Scientist: A surface that mixes tyrosines and methionine with lysines and exposed backbone poses a chemical problem: a binder must cover the greasy parts without stranding polar groups away from water. Our target is a YdhG-like domain-containing protein, and our binder is a nanobody.

The target sequence is: MTVVDDYISEFPEQTQSIMQQMRTIIHQEAPGVKEKISYGMPTFFTNGNLVHFAGYKKHIGFYPAPSAISQFEDQLKEYKYAKGSVQFPLNQPIPYDLIRKMVQFRVKESDL

The starting nanobody is: EVQLVESGGGLVQAGGSLRLSCVASGIHYDFDFNAWYRQPPGNERDWVATIMFGDAEYADSVKGRFTVSRDNAKNTLYLQMNSLEPEDTATYYCWDIIKEIWGQGTLVTVSS

Colleague: All the structures and binding outcomes here come from computation, and none is a measurement. Residues are numbered sequentially along each chain, without antibody numbering. Each variant is compared with the working design, the best so far. Initially that is the starting nanobody, which has no reliable predicted pose, so we can't say what its residues touch.

Scientist: Take D30N, in the binder's CDR1 loop. Is this variant predicted to bind worse than the working design?

Colleague: Yes, worse. Asparagine keeps aspartate's shape but drops its charge. That charge may be useful, though neither design settles into a pose that could show why.

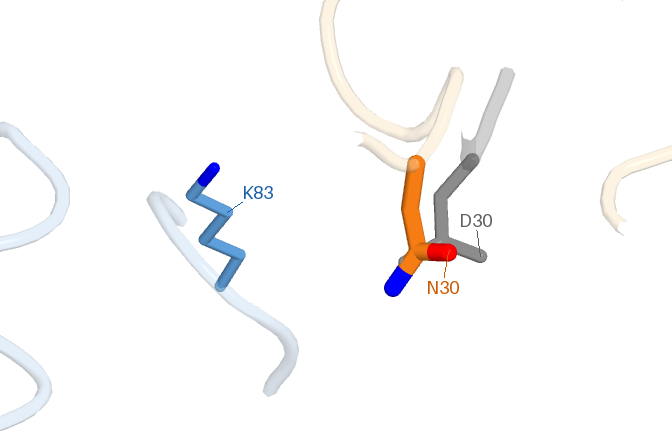
D30N near target K83, with the old side chain gray, the new one orange and target residues blue. Dashes in these pictures mark polar contacts in a single prediction; the text follows the consensus of the predictions, so the two can differ.

Scientist: How would D55S, in CDR2, change the interaction?

Colleague: D55 has no known partner, and the replacement is predicted to weaken binding. Serine is shorter and neutral, but with the pose still uncertain, I can't identify a lost contact.

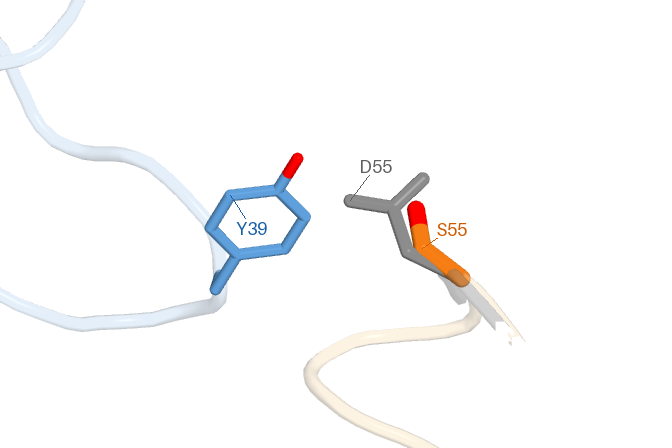
D55S with target Y39, the old binder overlaid on the new pose.

Scientist: Does I98R, which puts a long, positive side chain in CDR3, weaken the interaction?

Colleague: I98's contacts are likewise unknown. Yes, modelled binding weakens. Arginine is costlier to bury than isoleucine, but no dependable pose emerges to test that explanation.

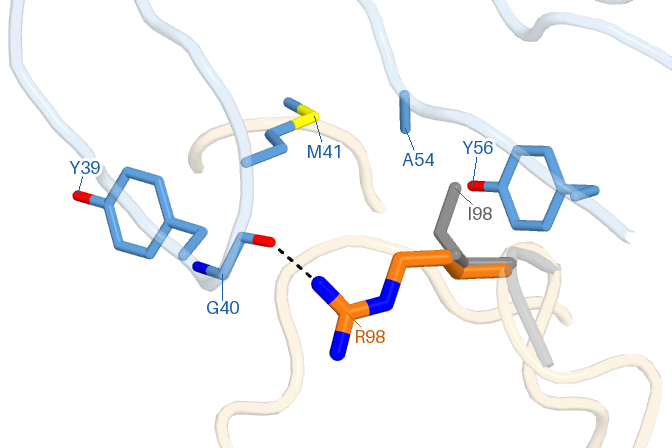
I98R with target Y39, G40, M41, A54 and Y56, the old binder overlaid on the new pose.

Scientist: Good or bad for binding: D55V, at that same unplaced CDR2 aspartate?

Colleague: Bad, by prediction, and the pose remains unresolved. A small polar residue and a small greasy one both fall short here, suggesting that the carboxylate contributes something.

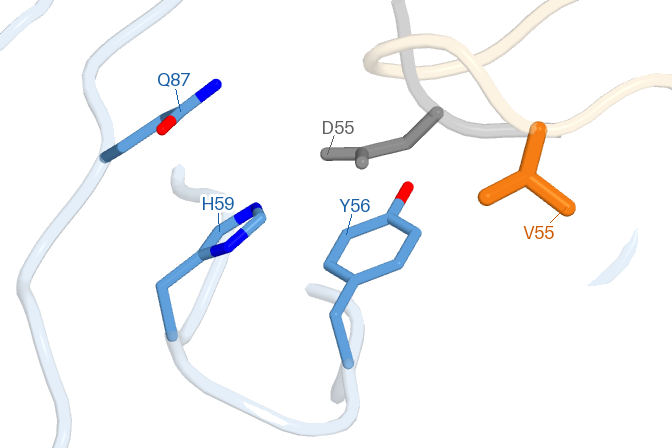
D55V beside target Y56, H59 and Q87.

Scientist: T50, also in CDR2, has no assigned contacts yet. Is T50V expected to bind worse?

Colleague: No, about the same. Valine swaps threonine's hydroxyl for a methyl at similar size. With neither design docking convincingly, that says little about the hydroxyl, and T50 stays.

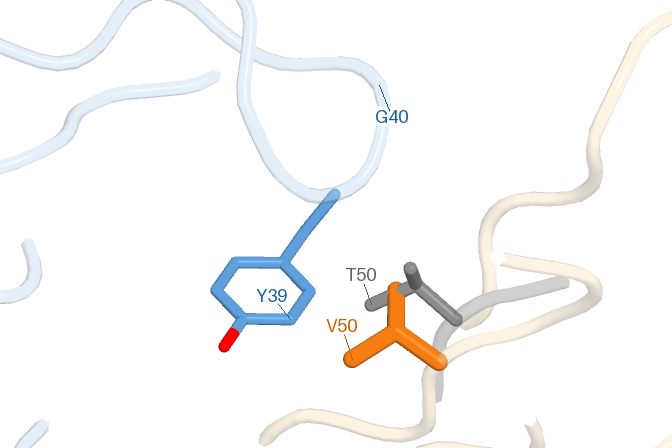
T50V beside target Y39 and G40.

Scientist: How would D30Y, an aromatic ring in place of the CDR1 aspartate, change things?

Colleague: It is predicted to weaken binding, again with no trustworthy pose. Tyrosine and asparagine differ greatly in size, so their shared loss of negative charge is a plausible cause.

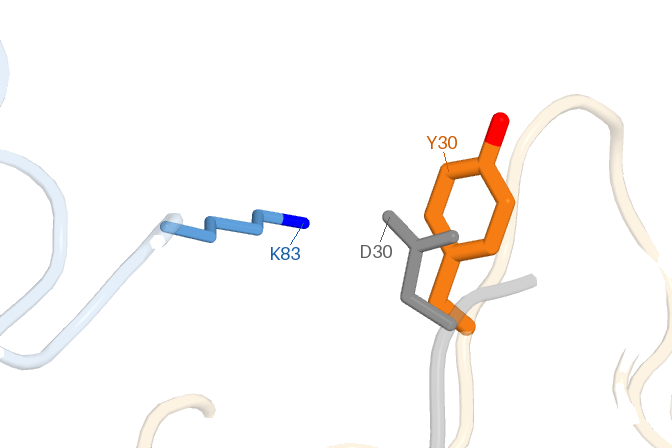
D30Y beside target K83.

Scientist: Does F53Y, adding a hydroxyl to a CDR2 ring whose partners are unknown, weaken the interaction?

Colleague: Yes, in the model it does. A hydroxyl needs room and a hydrogen-bond partner, but the pose is too uncertain to say whether either is missing.

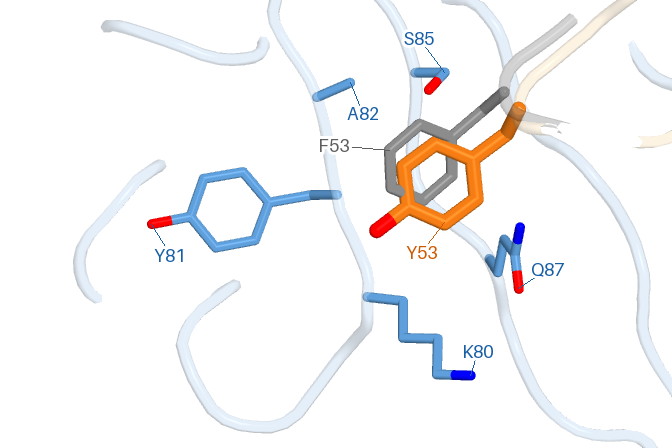
F53Y among target K80, Y81, A82, S85 and Q87.

Scientist: Good or bad: E57L, replacing a CDR2 glutamate that has no established contacts?

Colleague: Good, with a large predicted gain. A well-defined pose appears, with binder L57 resting against target G40, M41 and Y56. Leucine probably suits this largely nonpolar patch, where glutamate would have to shed water without a compensating charge. E57L enters the working design.

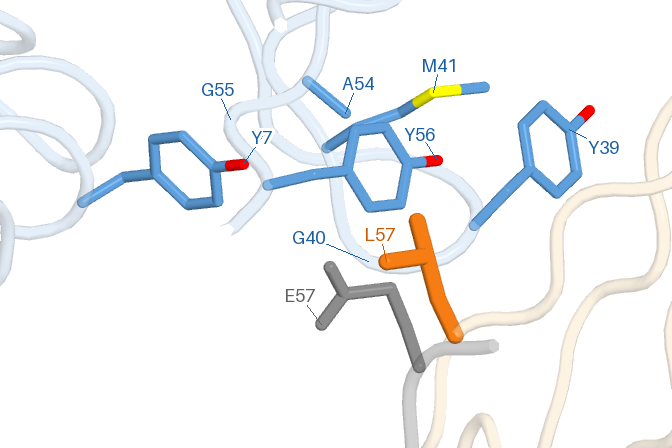
E57L among target Y7, Y39, G40, M41, A54, G55 and Y56.

Scientist: What does binder T50 touch now, and is T50L predicted to bind worse?

Colleague: T50 lies against target Y39 and hydrogen-bonds to its backbone. Yes, T50L is far worse, and the defined pose disappears. Leucine lacks the hydroxyl and is bulkier. Since the similarly sized valine made little difference, crowding may matter, although that comparison came before there was a reliable pose.

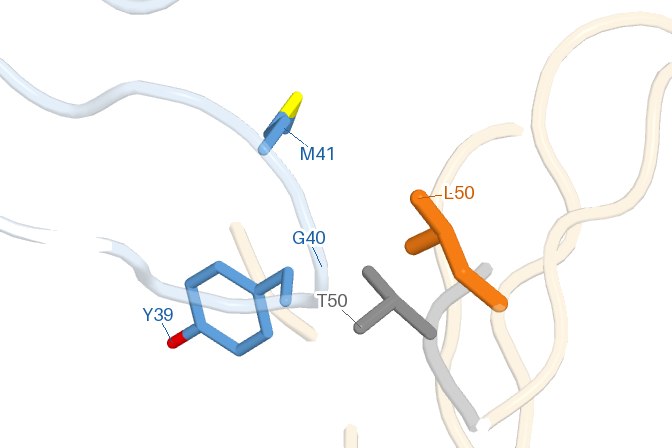
T50L beside target Y39, G40 and M41.

Scientist: Binder F33, in CDR1, contacts target M41 and H52. How would F33T change the interaction?

Colleague: It likely wouldn't, according to the predictions. T33 makes no persistent target contact, and binder L57 loses touch with target G40. The ring's contacts apparently bring little net benefit, but the working design keeps F33 for now.

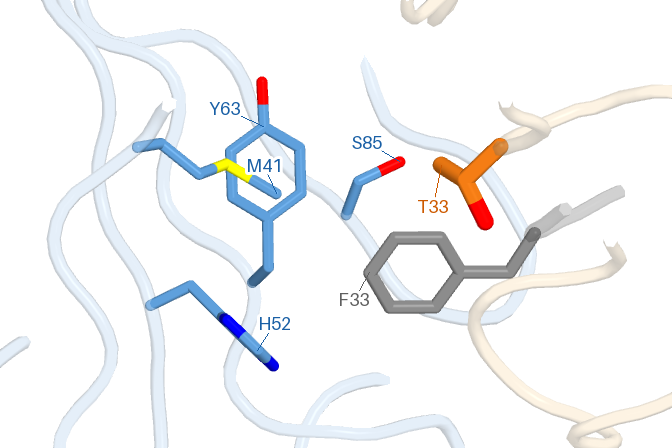
F33T near target M41, H52, Y63 and S85.

Scientist: Binder F53 lies along target K83, G84 and S85. Does F53S weaken the interaction?

Colleague: No, predicted binding is essentially unaffected. Serine gives up that packing and forms a hydrogen bond to target S85, which may be a roughly even trade on this polar loop. F53 stays.

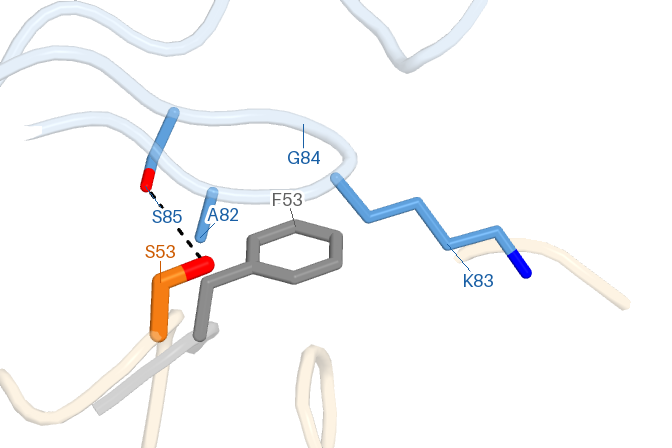
F53S beside target A82, K83, G84 and S85.

Scientist: Good or bad: L57W, enlarging the binder residue that covers target G40, M41 and Y56?

Colleague: Bad, with a steep predicted drop and no reliable pose left. Tryptophan offers more hydrophobic surface, but its rigid double ring probably can't fit where leucine does.

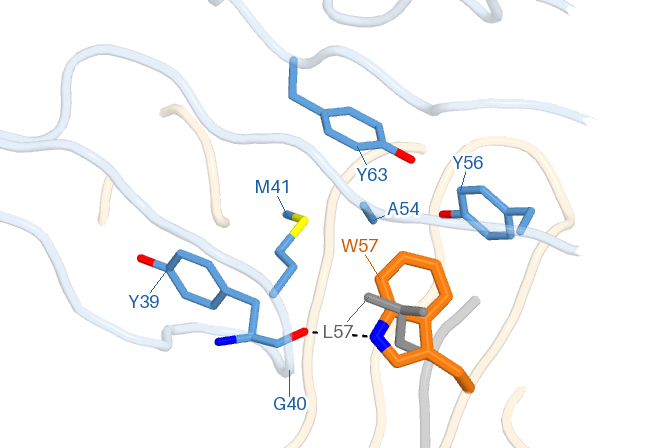
L57W among target Y39, G40, M41, A54, Y56 and Y63.

Scientist: Back to binder F33, against target M41 and H52. Is F33L expected to bind worse?

Colleague: No, far better, and it is carried forward. L33 packs against target Y63 instead, and its neighbors adjust. Binder D32 gains a hydrogen bond to the backbone of target G84. Binder F53 picks up target K80 and bonds through its own backbone to Q87, while binder D55 loses a hydrogen bond to target Y63. Leucine may let the loops seat better than phenylalanine does, while keeping a reach that threonine lacks.

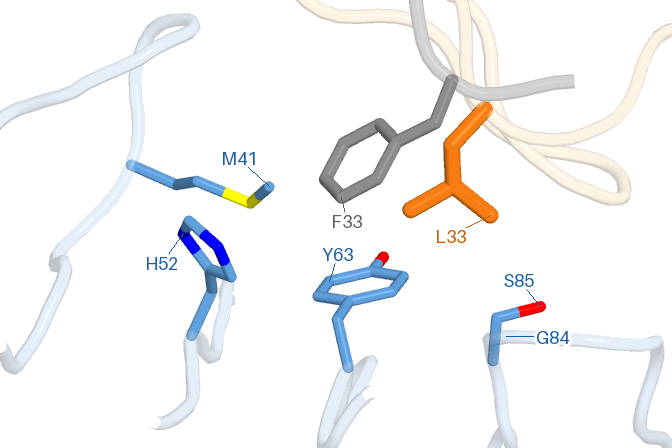
F33L near target M41, H52, Y63, G84 and S85.

Scientist: Binder M52, in CDR2, touches target M41 and Y63. How would M52I change the interaction?

Colleague: It is predicted to strengthen it, so M52I joins the working design. Isoleucine touches the same partners, and binder F53's backbone bond to target Q87 is lost, so the contacts alone don't explain the gain. Perhaps the stiffer, branched side chain fits more snugly or gives up less freedom on binding.

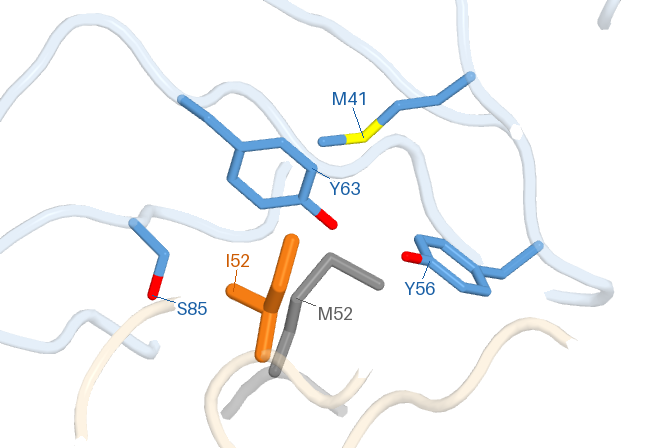
M52I beside target M41, Y56, Y63 and S85.

Scientist: Binder L57 now rests on target M41 and Y56. Does L57F weaken the interaction?

Colleague: Yes, sharply in the model, and the pose becomes uncertain. Even a single ring fares poorly, suggesting that this patch selects for size and shape as well as greasiness.

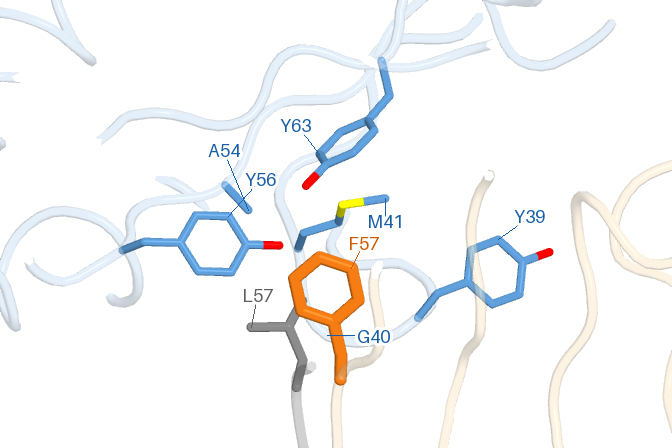
L57F among target Y39, G40, M41, A54, Y56 and Y63.

Scientist: Binder F53 has shifted onto target K80, Y81, A82 and Q87. Good or bad: F53L?

Colleague: Bad, by a wide predicted margin. Leucine keeps those partners and even restores the backbone bond to Q87, but binder D30 loses a salt bridge with target K83. The flat ring may help hold the loops in the arrangement that bridge needs. Serine was tolerated before F33L, when this position sat differently, so the ring's value seems to depend on its surroundings.

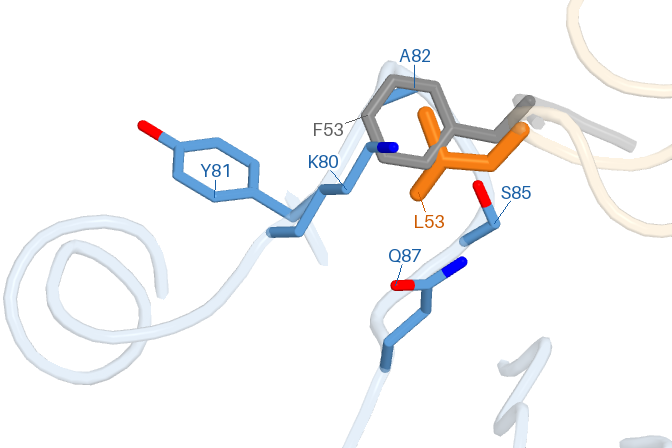
F53L among target K80, Y81, A82, S85 and Q87.

Scientist: Is L57D, putting an acid where leucine meets target M41 and Y56, predicted to bind worse?

Colleague: Yes, far worse, with no dependable pose. Aspartate is close to leucine in size, so burying its charge is the likelier problem. That agrees with the original glutamate's poor showing.

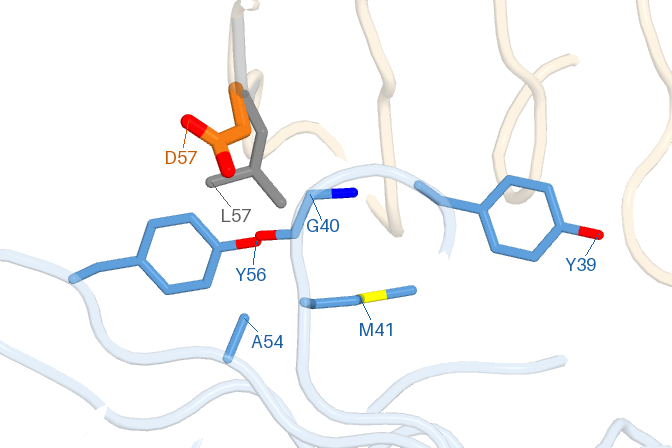
L57D with target Y39, G40, M41, A54 and Y56, the variant overlaid on the earlier design's pose.

Scientist: Binder D32, in CDR1, hydrogen-bonds to the backbone of target G84. How would D32N change the interaction?

Colleague: It is expected to weaken it greatly. N32 holds no lasting target contact, the salt bridge from binder D30 to target K83 goes, and binder L33 leaves target Y63 and G84. Binder F53 gains contact with target G84 and S85, and binder D55 bonds to target Y63 again, without making up the loss. A carboxylate generally accepts a backbone hydrogen bond more strongly than an amide does, so D32 may anchor the whole loop.

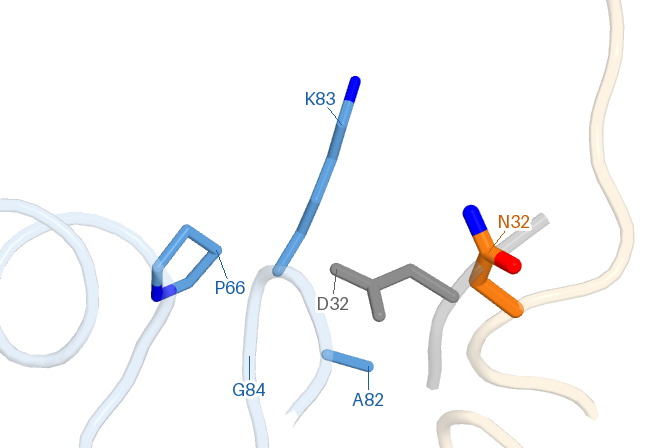
D32N near target P66, A82, K83 and G84.

Scientist: Does D32Y, at that same link to target G84, weaken the interaction?

Colleague: Yes, predicted binding falls a long way. Tyrosine leans on target K83, but the bond to G84 is gone, along with binder D30's salt bridge and L33's packing on Y63 and G84. Two very different replacements cause the same losses, which supports an anchoring role for aspartate.

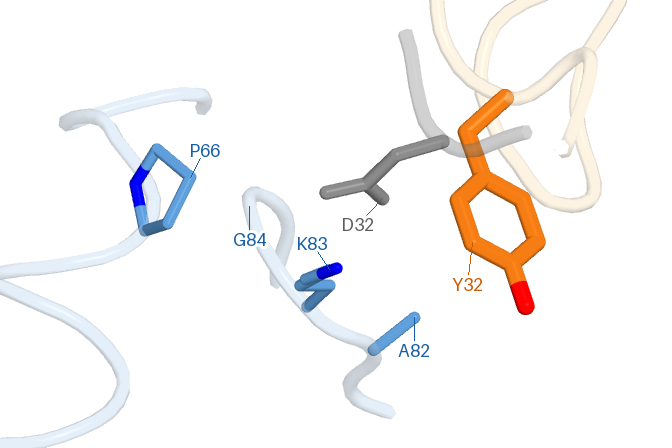
D32Y near target P66, A82, K83 and G84.

Scientist: Which design comes out best overall?

Colleague: The one carrying F33L/M52I/E57L. It is predicted to bind far better than the start, with a confidently modelled interface.

Its sequence is: EVQLVESGGGLVQAGGSLRLSCVASGIHYDFDLNAWYRQPPGNERDWVATIIFGDALYADSVKGRFTVSRDNAKNTLYLQMNSLEPEDTATYYCWDIIKEIWGQGTLVTVSS

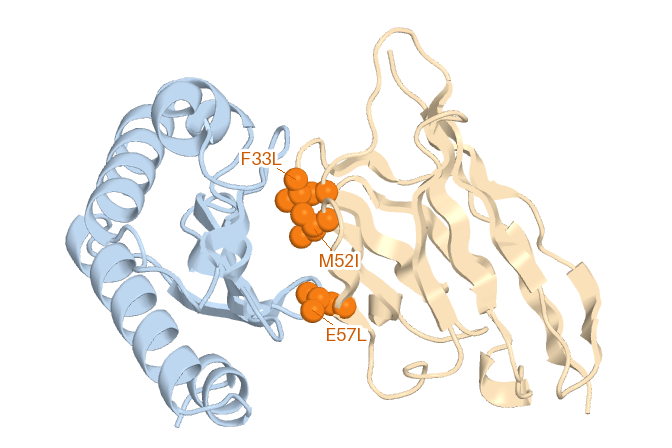
The whole final complex, with the target pale blue, the binder pale orange and side chains that differ from the start as orange spheres.

Scientist: So what does this target want from a binder?

Colleague: The predictions favor medium-sized aliphatic side chains over target M41, Y56 and Y63: leucine at binder positions 33 and 57, and isoleucine at 52. Beside them, the target loop from K80 to G84 is best met by binder D30 pairing with K83, D32 bonding to the G84 backbone, and the F53 ring lying along K80 to A82.

Target Y39 is another center of contact. Binder T50 bonds to its backbone, while framework Y37 and W47 and CDR3 W95 and I97 surround it, though those four were never varied. Binder D55 hydrogen-bonds to target H59 and Q87, and binder I98 rests on target P66. The predictions favor keeping both, on weaker evidence, since their replacements came before a reliable pose.

What they disfavor is an acid or an aromatic ring at binder position 57, leucine at 50 or 53, and giving up the carboxylate at 30 or 32. Extra hydrophobic bulk is no substitute for fit here, and the preferred binder pairs compact greasy side chains with acids placed where the target offers them a partner.